Shaping a minibinder against a bacterial 3-keto-disaccharide hydrolase domain protein

The starting design was a 71-residue minibinder, two helices joined by a loop, set against the surface loops of a bacterial 3-keto-disaccharide hydrolase domain-containing protein. Nothing here was measured: all structures and outcomes came from a structure prediction model.

Target: MNRLFPPVTLLAFCLCTGATAQTAAKTSATPSPKTAPAVVTPAPGDVLIPAPSDAQVLFDGKDLAQWCRKDGSPAAWTVENGDMVVKAKSGNIQTKRNFGDCQLHIEWCTPENVSDTGQLRSNSGVFLQSLYEVQILDSYLNDTYWNGQAGSIYKQYAPLVNATKAPGQWNVYDIIYTAPRFNADGSLLSAARITVLQNGVLVQNNTTIKGTTFLEHPAYTAHGDAPIMLQDHGNAVRFRNIWIREL

Starting binder: DEIIEMQIAQVQQILAELAPMITDVDRQIRVIENNGLQDDESPLYKSLWRTADVLNMQQDKAEVILYELQQ

Predicted structure:
């Protein structure tokens, strides 16, 4: 009977080799390097896309009646030769109406006379619900950080490509926006989503917005429908042919 | 090897030094903008934005180098 039961020591010394040193490990959460977006030349043609019959016209070259300052006072920007023109030191403007999910069409033009570089070259911005920025910048032959280019979700996502036309030429944004959804307790239910075409070129493809622009750690705070805001960054950026469809 | 590990540590130190500089410049810009003082002819405002632009581009370059060293 003694040859059938060898002592079985069930003491498994699990040698957890805590490998405290790693060689050649991927540590980046971002799969691609943070380099300037590749340049793509848009298809030729400066064809105005007229408002569809169900669109609300926000600017047609006549006046700023659909726009105001944040406090509700009259918009202080100017209308020149049928263009809406940013007036430096006058502050941002926003729509009088609030919007949620929308299709926004907006055309913008940077001054032909290039006077500076980087983020100082003809900067503005389109803010969905006054919180989420699609960057406007003269990114034509203009070095700046990768997620500060025209068509970026500012400092969150670079544009897929740089499709910016030369200074003095009109750029077109077509923006499809889904507003964030919140639970009754104010917690985030679903993040905002945004698709941006610049001059007919896809630069944001159903991008999940991380939160409010200008936060070191972008986050959401519950809100309802809110205005479209255009930024006064101190440059005389021009706008034309602004219309919106509620979705 | 030890040379690559030292280069990684050097780039990580550069990134650690850049981060507070960027935060501070951004804070100063936000103070100007929150008071409605932004102006493309203001020397201070322009200098802050030029500094922010340089610092952010240096951070992007350092992050590319770090990514390459870790491959």
């Amino acid at each position: 009977m003694n040859r059938l039961f060898p002592p079985v020591t069930l003491l498994a010394f699990c040698l957890c080799t805590g490998a405290t040193a790693q060689t050649a490990a991927k540590t980046s959460a971002t799969p691609s390097p943070k380099t300037a977006p590749a340049v793509v030349t848009p298809a030729p043609g400066d064809v105005l896309i007229p408002a569809p019959s169900d669109a609300q016209v926000l600017f047609d070259g006549k006046d700023l009646a659909q726009w105001c300052r944040k406090d509700g006072s009259p918009a202080a920007w100017t209308v020149e030769n049928g263009d809406m023109v940013v007036k430096a030191k006058s502050g941002n403007i926003q729509t009088k109406r609030n919007f949620g999910d929308c299709q926004l069409h907006i055309e913008w033009c940077t001054p032909e006379n290039v006077s500076d570089t980087g983020q100082l070259r003809s900067n503005s911005g389109v803010f969905l619900q006054s919180l989420y920025e699609v960057q406007i910048l003269d990114s034509y032959l203009n070095d700046t950080y990768w997620n500060g280019q025209a068509g970026s979700i500012y400092k969150q996502y670079a544009p897929l490509v740089n499709a910016t036309k030369a200074p003095g030429q009109w750029n077109v944004y077509d923006i499809i926006y889904t507003a964030p959804r919140f639970n009754a307790d104010g917690s985030l239910l679903s993040a905002a989503r945004i698709t941006v075409l610049q001059n007919g070129v896809l630069v944001q493809n159903n991008t999940t917005i991380k939160g409010t622009t200008f936060l070191e750690h972008p986050a959401y705070t519950a809100h309802g429908d809110a205005p479209i805001m255009l930024q006064d960054h101190g440059n005389a950026v021009r706008f034309r042919n602004i219309w919106i469809r509620e979705l | 090897d030890e040379i690559i590990e030292m280069q990684i540590a050097q780039v990580q130190q550069i990134l650690a030094e850049l981060a507070p500089m960027i935060t501070d410049v951004d804070r100063q810009i936000r103070v100007i903008e929150n008071n409605g003082l932004q102006d493309d002819e203001s020397p201070l405002y322009k200098s802050l934005w030029r500094t922010a632009d340089v610092l952010n581009m240096q951070q992007d370059k350092a992050e590319v180098i770090l990514y390459e060293l870790q491959q």

The binder's second helix made most of the contacts, running from the target's His233 and Leu120 past Tyr145 and Trp146 to Lys34. Its first helix reached target Lys155 and Phe214, and its loop lay by target Lys89. Each variant was compared with the template, the best design so far.

The first variant was V11T+D40E. Binder Val11, in the first helix, had no stable contact, and loop residue Asp40 rested on target Gly234. With both changes in place, predicted binding was about the same. Thr11 stayed free and Glu40 kept the same contact, so the template was unchanged.

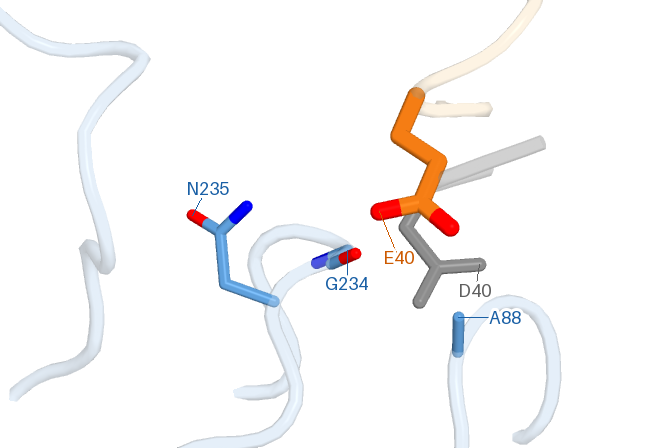
D40E beside target Ala88, Gly234 and Asn235, with the old side chain gray, the new one orange and target residues blue. The close-ups each come from a single predicted structure, whose polar contacts are dashed; the text goes by what most predictions agree on, which may be fewer bonds.

M21Q replaced a first-helix methionine that had no lasting hold on the target. The model estimated little change in binding. Gln21 found no partner either, and the change was set aside.

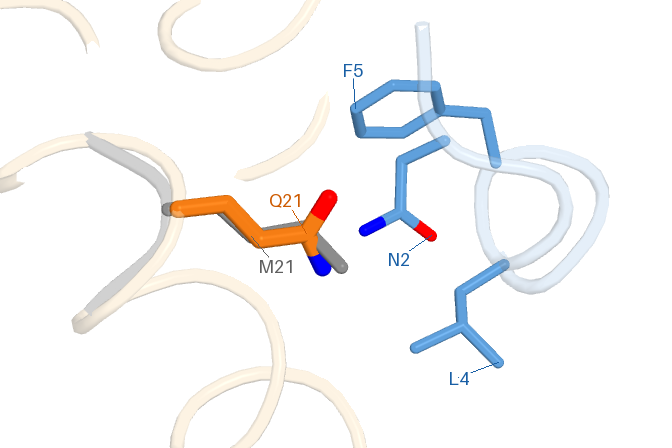
M21Q near target Asn2, Leu4 and Phe5, with the old binder overlaid on the new pose.

Y45W changed a second-helix tyrosine that lay against target His233. Introducing it raised the predicted affinity. Trp45 met the same histidine, probably covering it more fully with its larger ring system. This variant became the template.

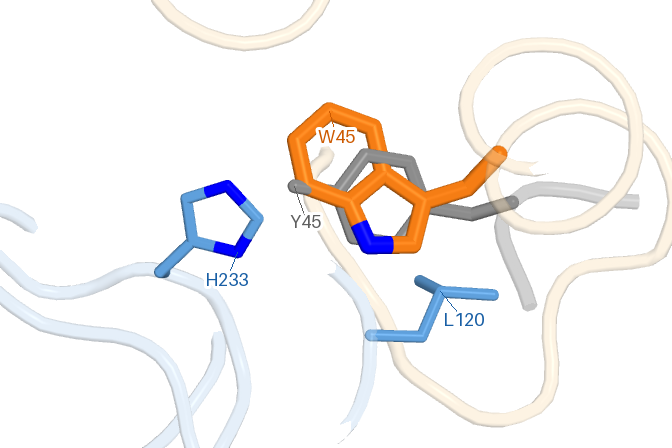
Y45W with target Leu120 and His233.

In R30A+E68V, binder Arg30 had leaned on target Phe214, while Glu68, late in the second helix, was free. The pair was predicted to bind worse and was dropped. Val68 reached target Ala24, but Ala30 lost Phe214. A long arginine can lie across an aromatic ring as alanine cannot, which may explain the result.

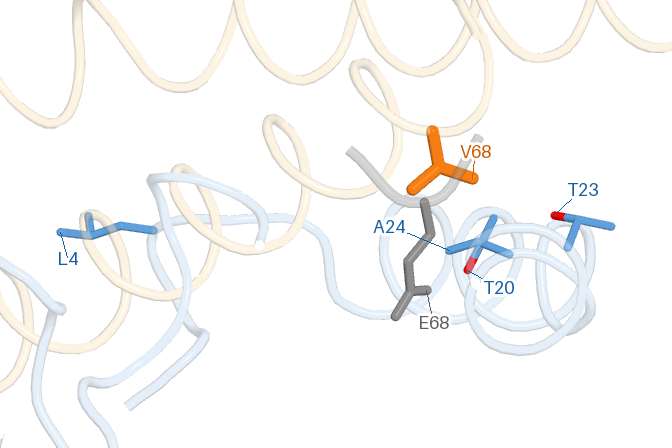
E68V near target Leu4, Thr20, Thr23 and Ala24.

M21Q+D39L revisited the uncontacted Met21 and replaced loop residue Asp39, which formed a salt bridge with target Lys89. The model estimated stronger binding, and both changes entered the template. Leu39 lay against Lys89, Gln21 grazed target Val8 and Thr9, and the binder resettled, bringing Trp45 onto target Leu120. Leucine may suit the lysine's hydrocarbon stem. M21Q alone had been neutral on an earlier template, which hints at Leu39, though that change was never tested alone.

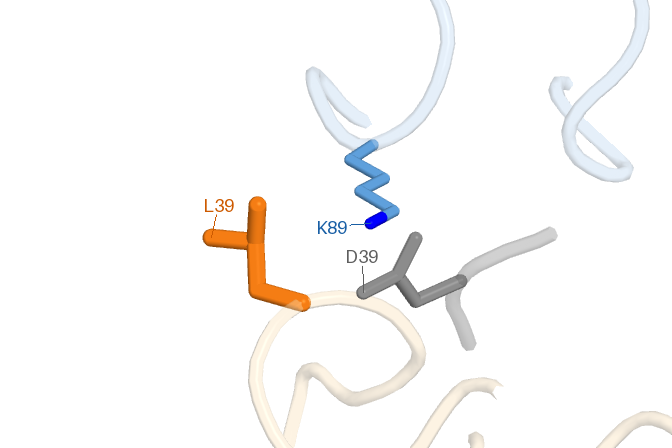
D39L at target Lys89, with the old binder overlaid on the new pose.

Next came I22E+D53N+L55M. Binder Ile22 brushed target Lys155, and Leu55 touched Val8. Asp53, midway along the second helix, contacted target Gly118 and Tyr145 and hydrogen-bonded to Thr144 and the Gln119 backbone. Introducing the three lowered the predicted affinity, and none was kept. Glu22 gained a salt bridge with Lys155, but Met55 only skimmed Pro7, and Asn53 traded the Gln119 bond for one to the Asp143 backbone. Asparagine's amide may fit this site less well than a carboxylate.

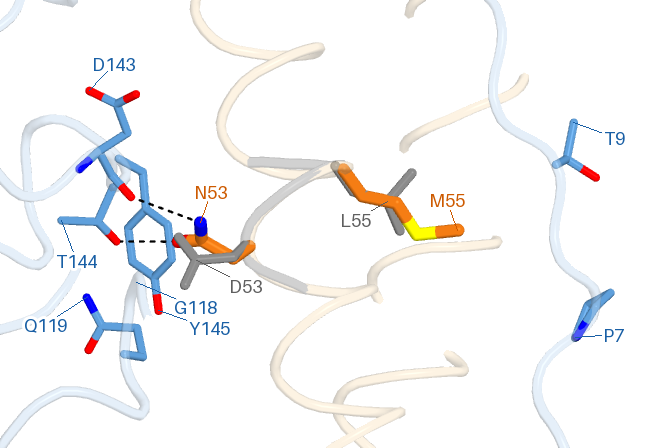
D53N and L55M with target Pro7, Gln119, Asp143, Thr144 and Tyr145.

W45Q+D60L+Q71M altered binder Trp45, on target Leu120 and His233; Asp60, which touched Tyr145 and hydrogen-bonded to the Trp146 backbone; and the free terminal Gln71. This variant was expected to bind worse and was discarded. Gln45 and Met71 made no stable contact, while Leu60 stayed by Tyr145 and Trp146 but could not form the bond. Losing either the ring or the bond could account for this.

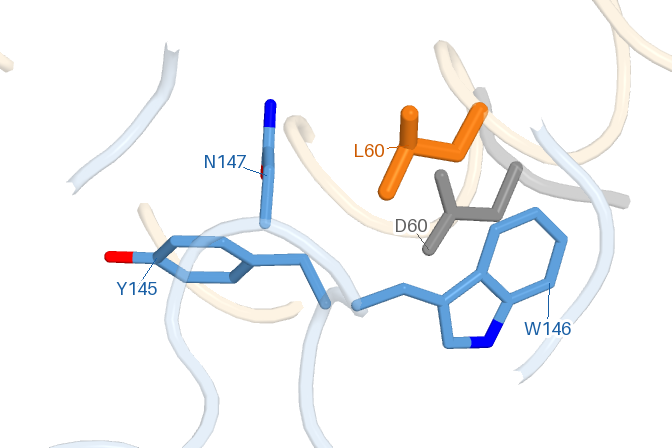
D60L with target Tyr145, Trp146 and Asn147.

M57L replaced a second-helix methionine that stretched across target Asp143, Thr144 and Tyr145. The model estimated diminished binding, so methionine stayed. Leu57 reached only Thr144, and binder Asp53 lost its bond to Gln119. A shorter, branched side chain apparently could not span this loop.

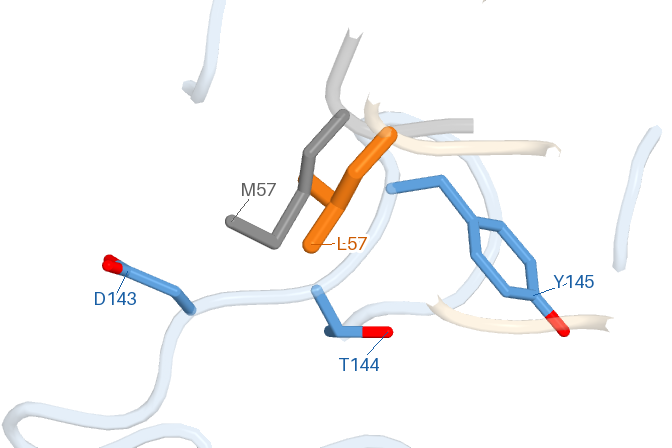
M57L with target Asp143, Thr144 and Tyr145.

In Q21G+L48E+A52R, binder Gln21 had grazed target Val8 and Thr9, while in the second helix Leu48 rested on Phe5 and Ala52 just reached Tyr145. Introducing these changes sharply lowered the predicted affinity, and they were dropped. Gly21 and Glu48 lost contact. Arg52 hydrogen-bonded to target Tyr145 and Tyr154 but put positive charge beside Lys155, whose salt bridge with binder Asp26 disappeared. Repulsion, lost hydrophobic contact and glycine's poor fit in helices may all have contributed.

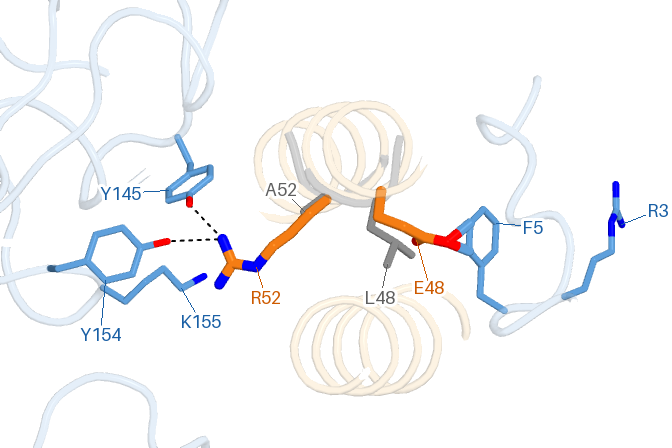
A52R and L48E with target Phe5, Tyr145, Tyr154 and Lys155.

K61L changed a second-helix lysine with no regular partner. With it in place, predicted binding was much the same. Leu61 met target Cys14, a contact that seemed to add little, and it was not adopted.

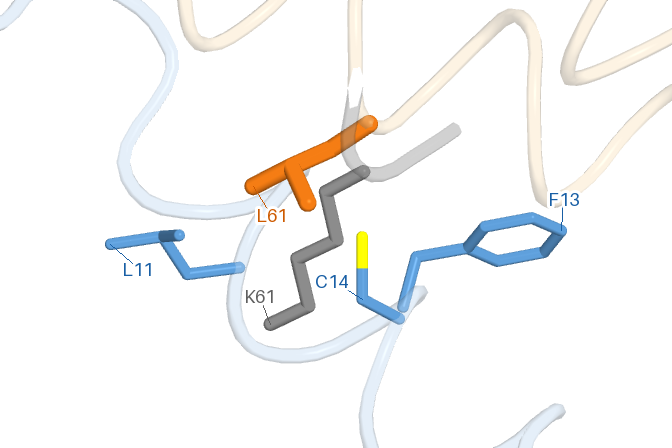
K61L near target Leu11, Phe13 and Cys14.

Q10K+Q21R changed two first-helix glutamines: Gln10 was free, and Gln21 lightly touched target Val8 and Thr9. The model estimated weaker binding, so the template stood. Neither new residue held the target, and the binder moved, losing contacts with target Lys89 and Trp146. Why it moved was unclear.

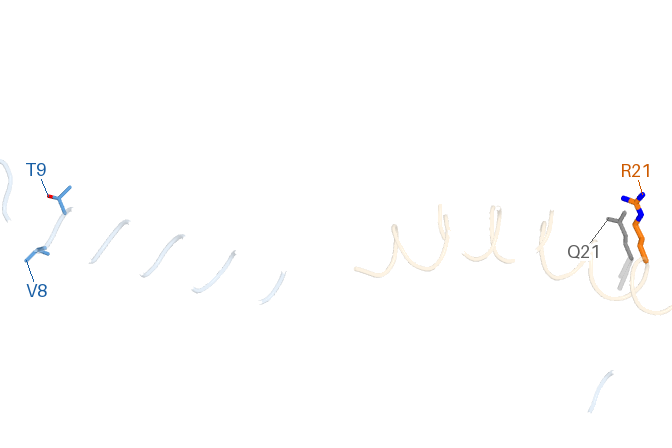
Q21R near target Val8 and Thr9.

R27E+L39D reversed the charge of the first helix's uncontacted Arg27 and restored aspartate where Leu39 met target Lys89. Introducing the pair greatly lowered the predicted affinity, and it was rejected. Glu27 stayed free and the Lys89 salt bridge returned, but binder Trp45 left Leu120 and Asp53 left Tyr145. This fitted the idea that Leu39 favored a better seating, although R27E could share responsibility.

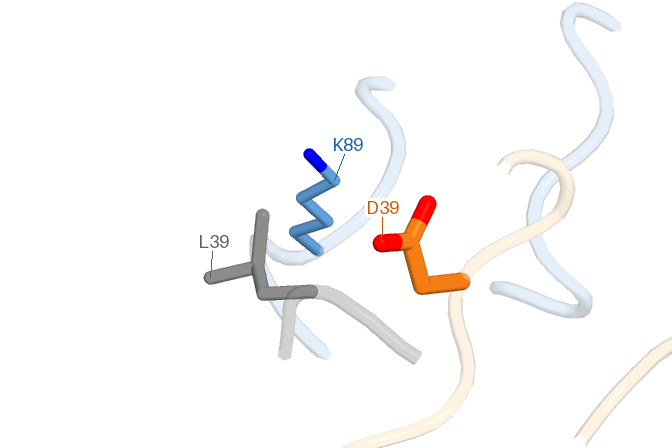
L39D at target Lys89, with the old binder overlaid on the new pose.

In D40Q+M57K+Y67W, binder Asp40 by then had no stable contact, Met57 spanned target Asp143 to Tyr145, and Tyr67, near the second helix's end, brushed Ser32. The variant was predicted to bind better and became the template. Lys57 kept methionine's reach while adding a salt bridge and a backbone hydrogen bond to Asp143. Trp67 spread over target Thr30 to Pro33, and Gln40 lightly touched Lys89 and Asp232 to Gly234. Elsewhere, binder Asp26 and Ile29 gained Phe214, while Leu39 left Lys89. Charge pairing and broader ring contact both plausibly helped, but neither was isolated.

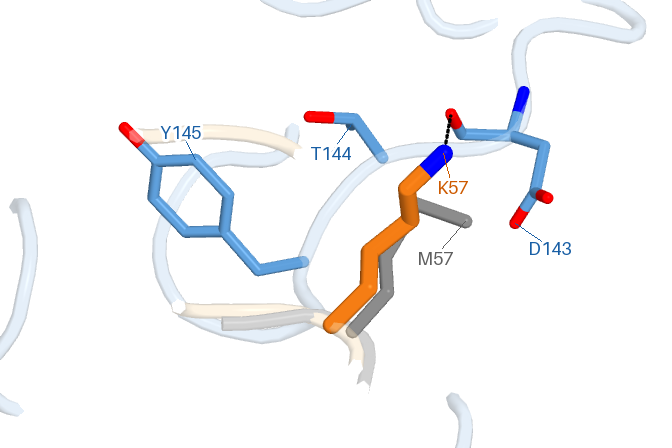
M57K with target Asp143, Thr144 and Tyr145.

E33N+L37E changed first-helix Glu33, hydrogen-bonded to target His233, and loop residue Leu37, which lay on Lys89 and Gly91. The model estimated roughly unchanged binding, and the template stayed. Asn33 only skimmed Phe214 and Glu37 kept just Gly91, suggesting that the lost contacts were dispensable or offset.

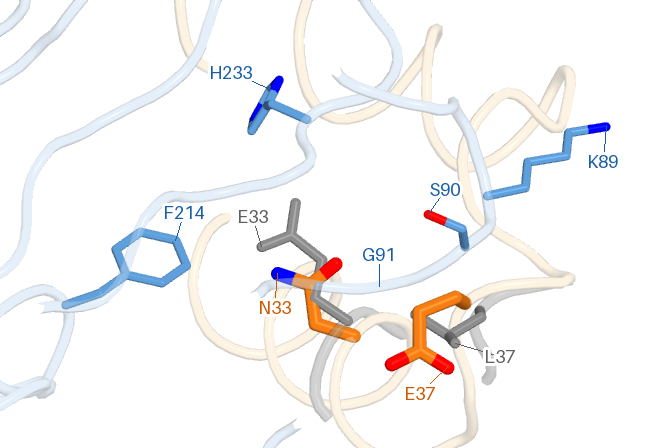
L37E and E33N with target Lys89, Gly91, Phe214 and His233.

Q28M replaced a first-helix glutamine resting on target Leu4. Introducing it lowered the predicted affinity, so it was not kept. Though more hydrophobic, Met28 did not hold Leu4, and binder Asp26 and Ile29 lost Phe214. The helix may have sat less snugly.

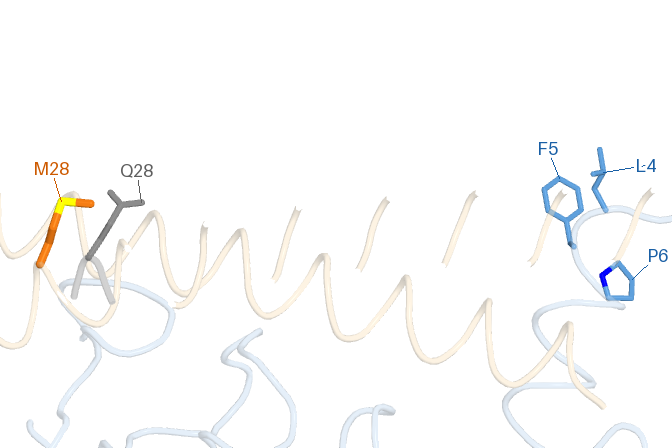
Q28M near target Leu4, Phe5 and Pro6.

E41I changed a loop glutamate lying against target Lys89 and Gly234. With it in place, the binder was expected to bind worse, and glutamate stayed. Ile41 made no stable contact, and binder Leu37 lost Lys89 and Gly91. A longer, acidic side chain probably suited this spot beside a lysine better.

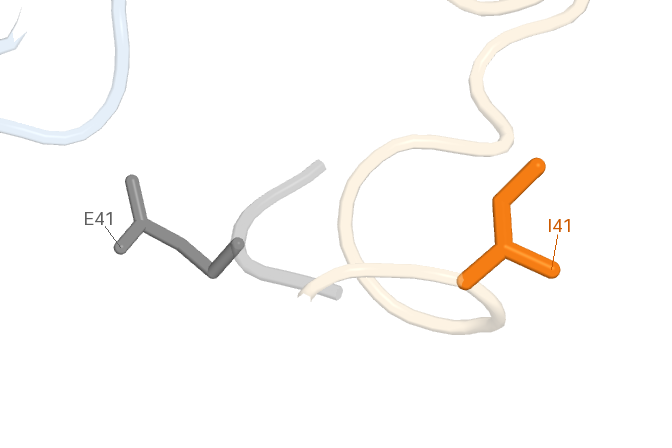
E41I with the old binder overlaid on the new pose and no target residue close enough to draw.

The best design overall carried M21Q+D39L+D40Q+Y45W+M57K+Y67W. It was predicted to bind far better than the start, with a confidently modelled interface.

Final binder: DEIIEMQIAQVQQILAELAPQITDVDRQIRVIENNGLQLQESPLWKSLWRTADVLNKQQDKAEVILWELQQ

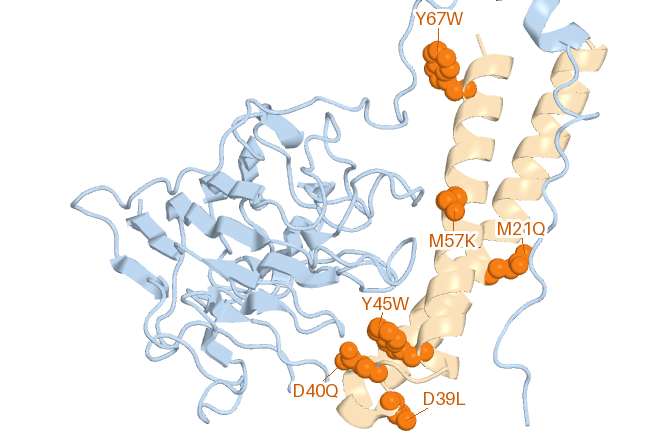
The final complex, with the target pale blue, the binder pale orange and side chains that differ from the start as orange spheres.

Against this target, the predictions favored an interface carried by the binder's second helix. Single changes supported a large aromatic at position 45, by target His233 and Leu120, and a long, unbranched side chain at 57, where lysine could pair with target Asp143. They also favored keeping binder Gln28 and Glu41. Trp49 and Arg50, never varied, lay on target Leu120.

Combined changes suggested, less certainly, leucine at binder position 39, tryptophan at 67, hydrogen-bonding aspartates at 53 and 60, a hydrophobic residue at 48, and arginine at 30 against target Phe214. The predictions argued against branching at 57 and, more tentatively, against positive charge at 52 beside target Lys155. A new salt bridge or hydrophobic contact did not by itself ensure better predicted binding, particularly when established contacts were lost.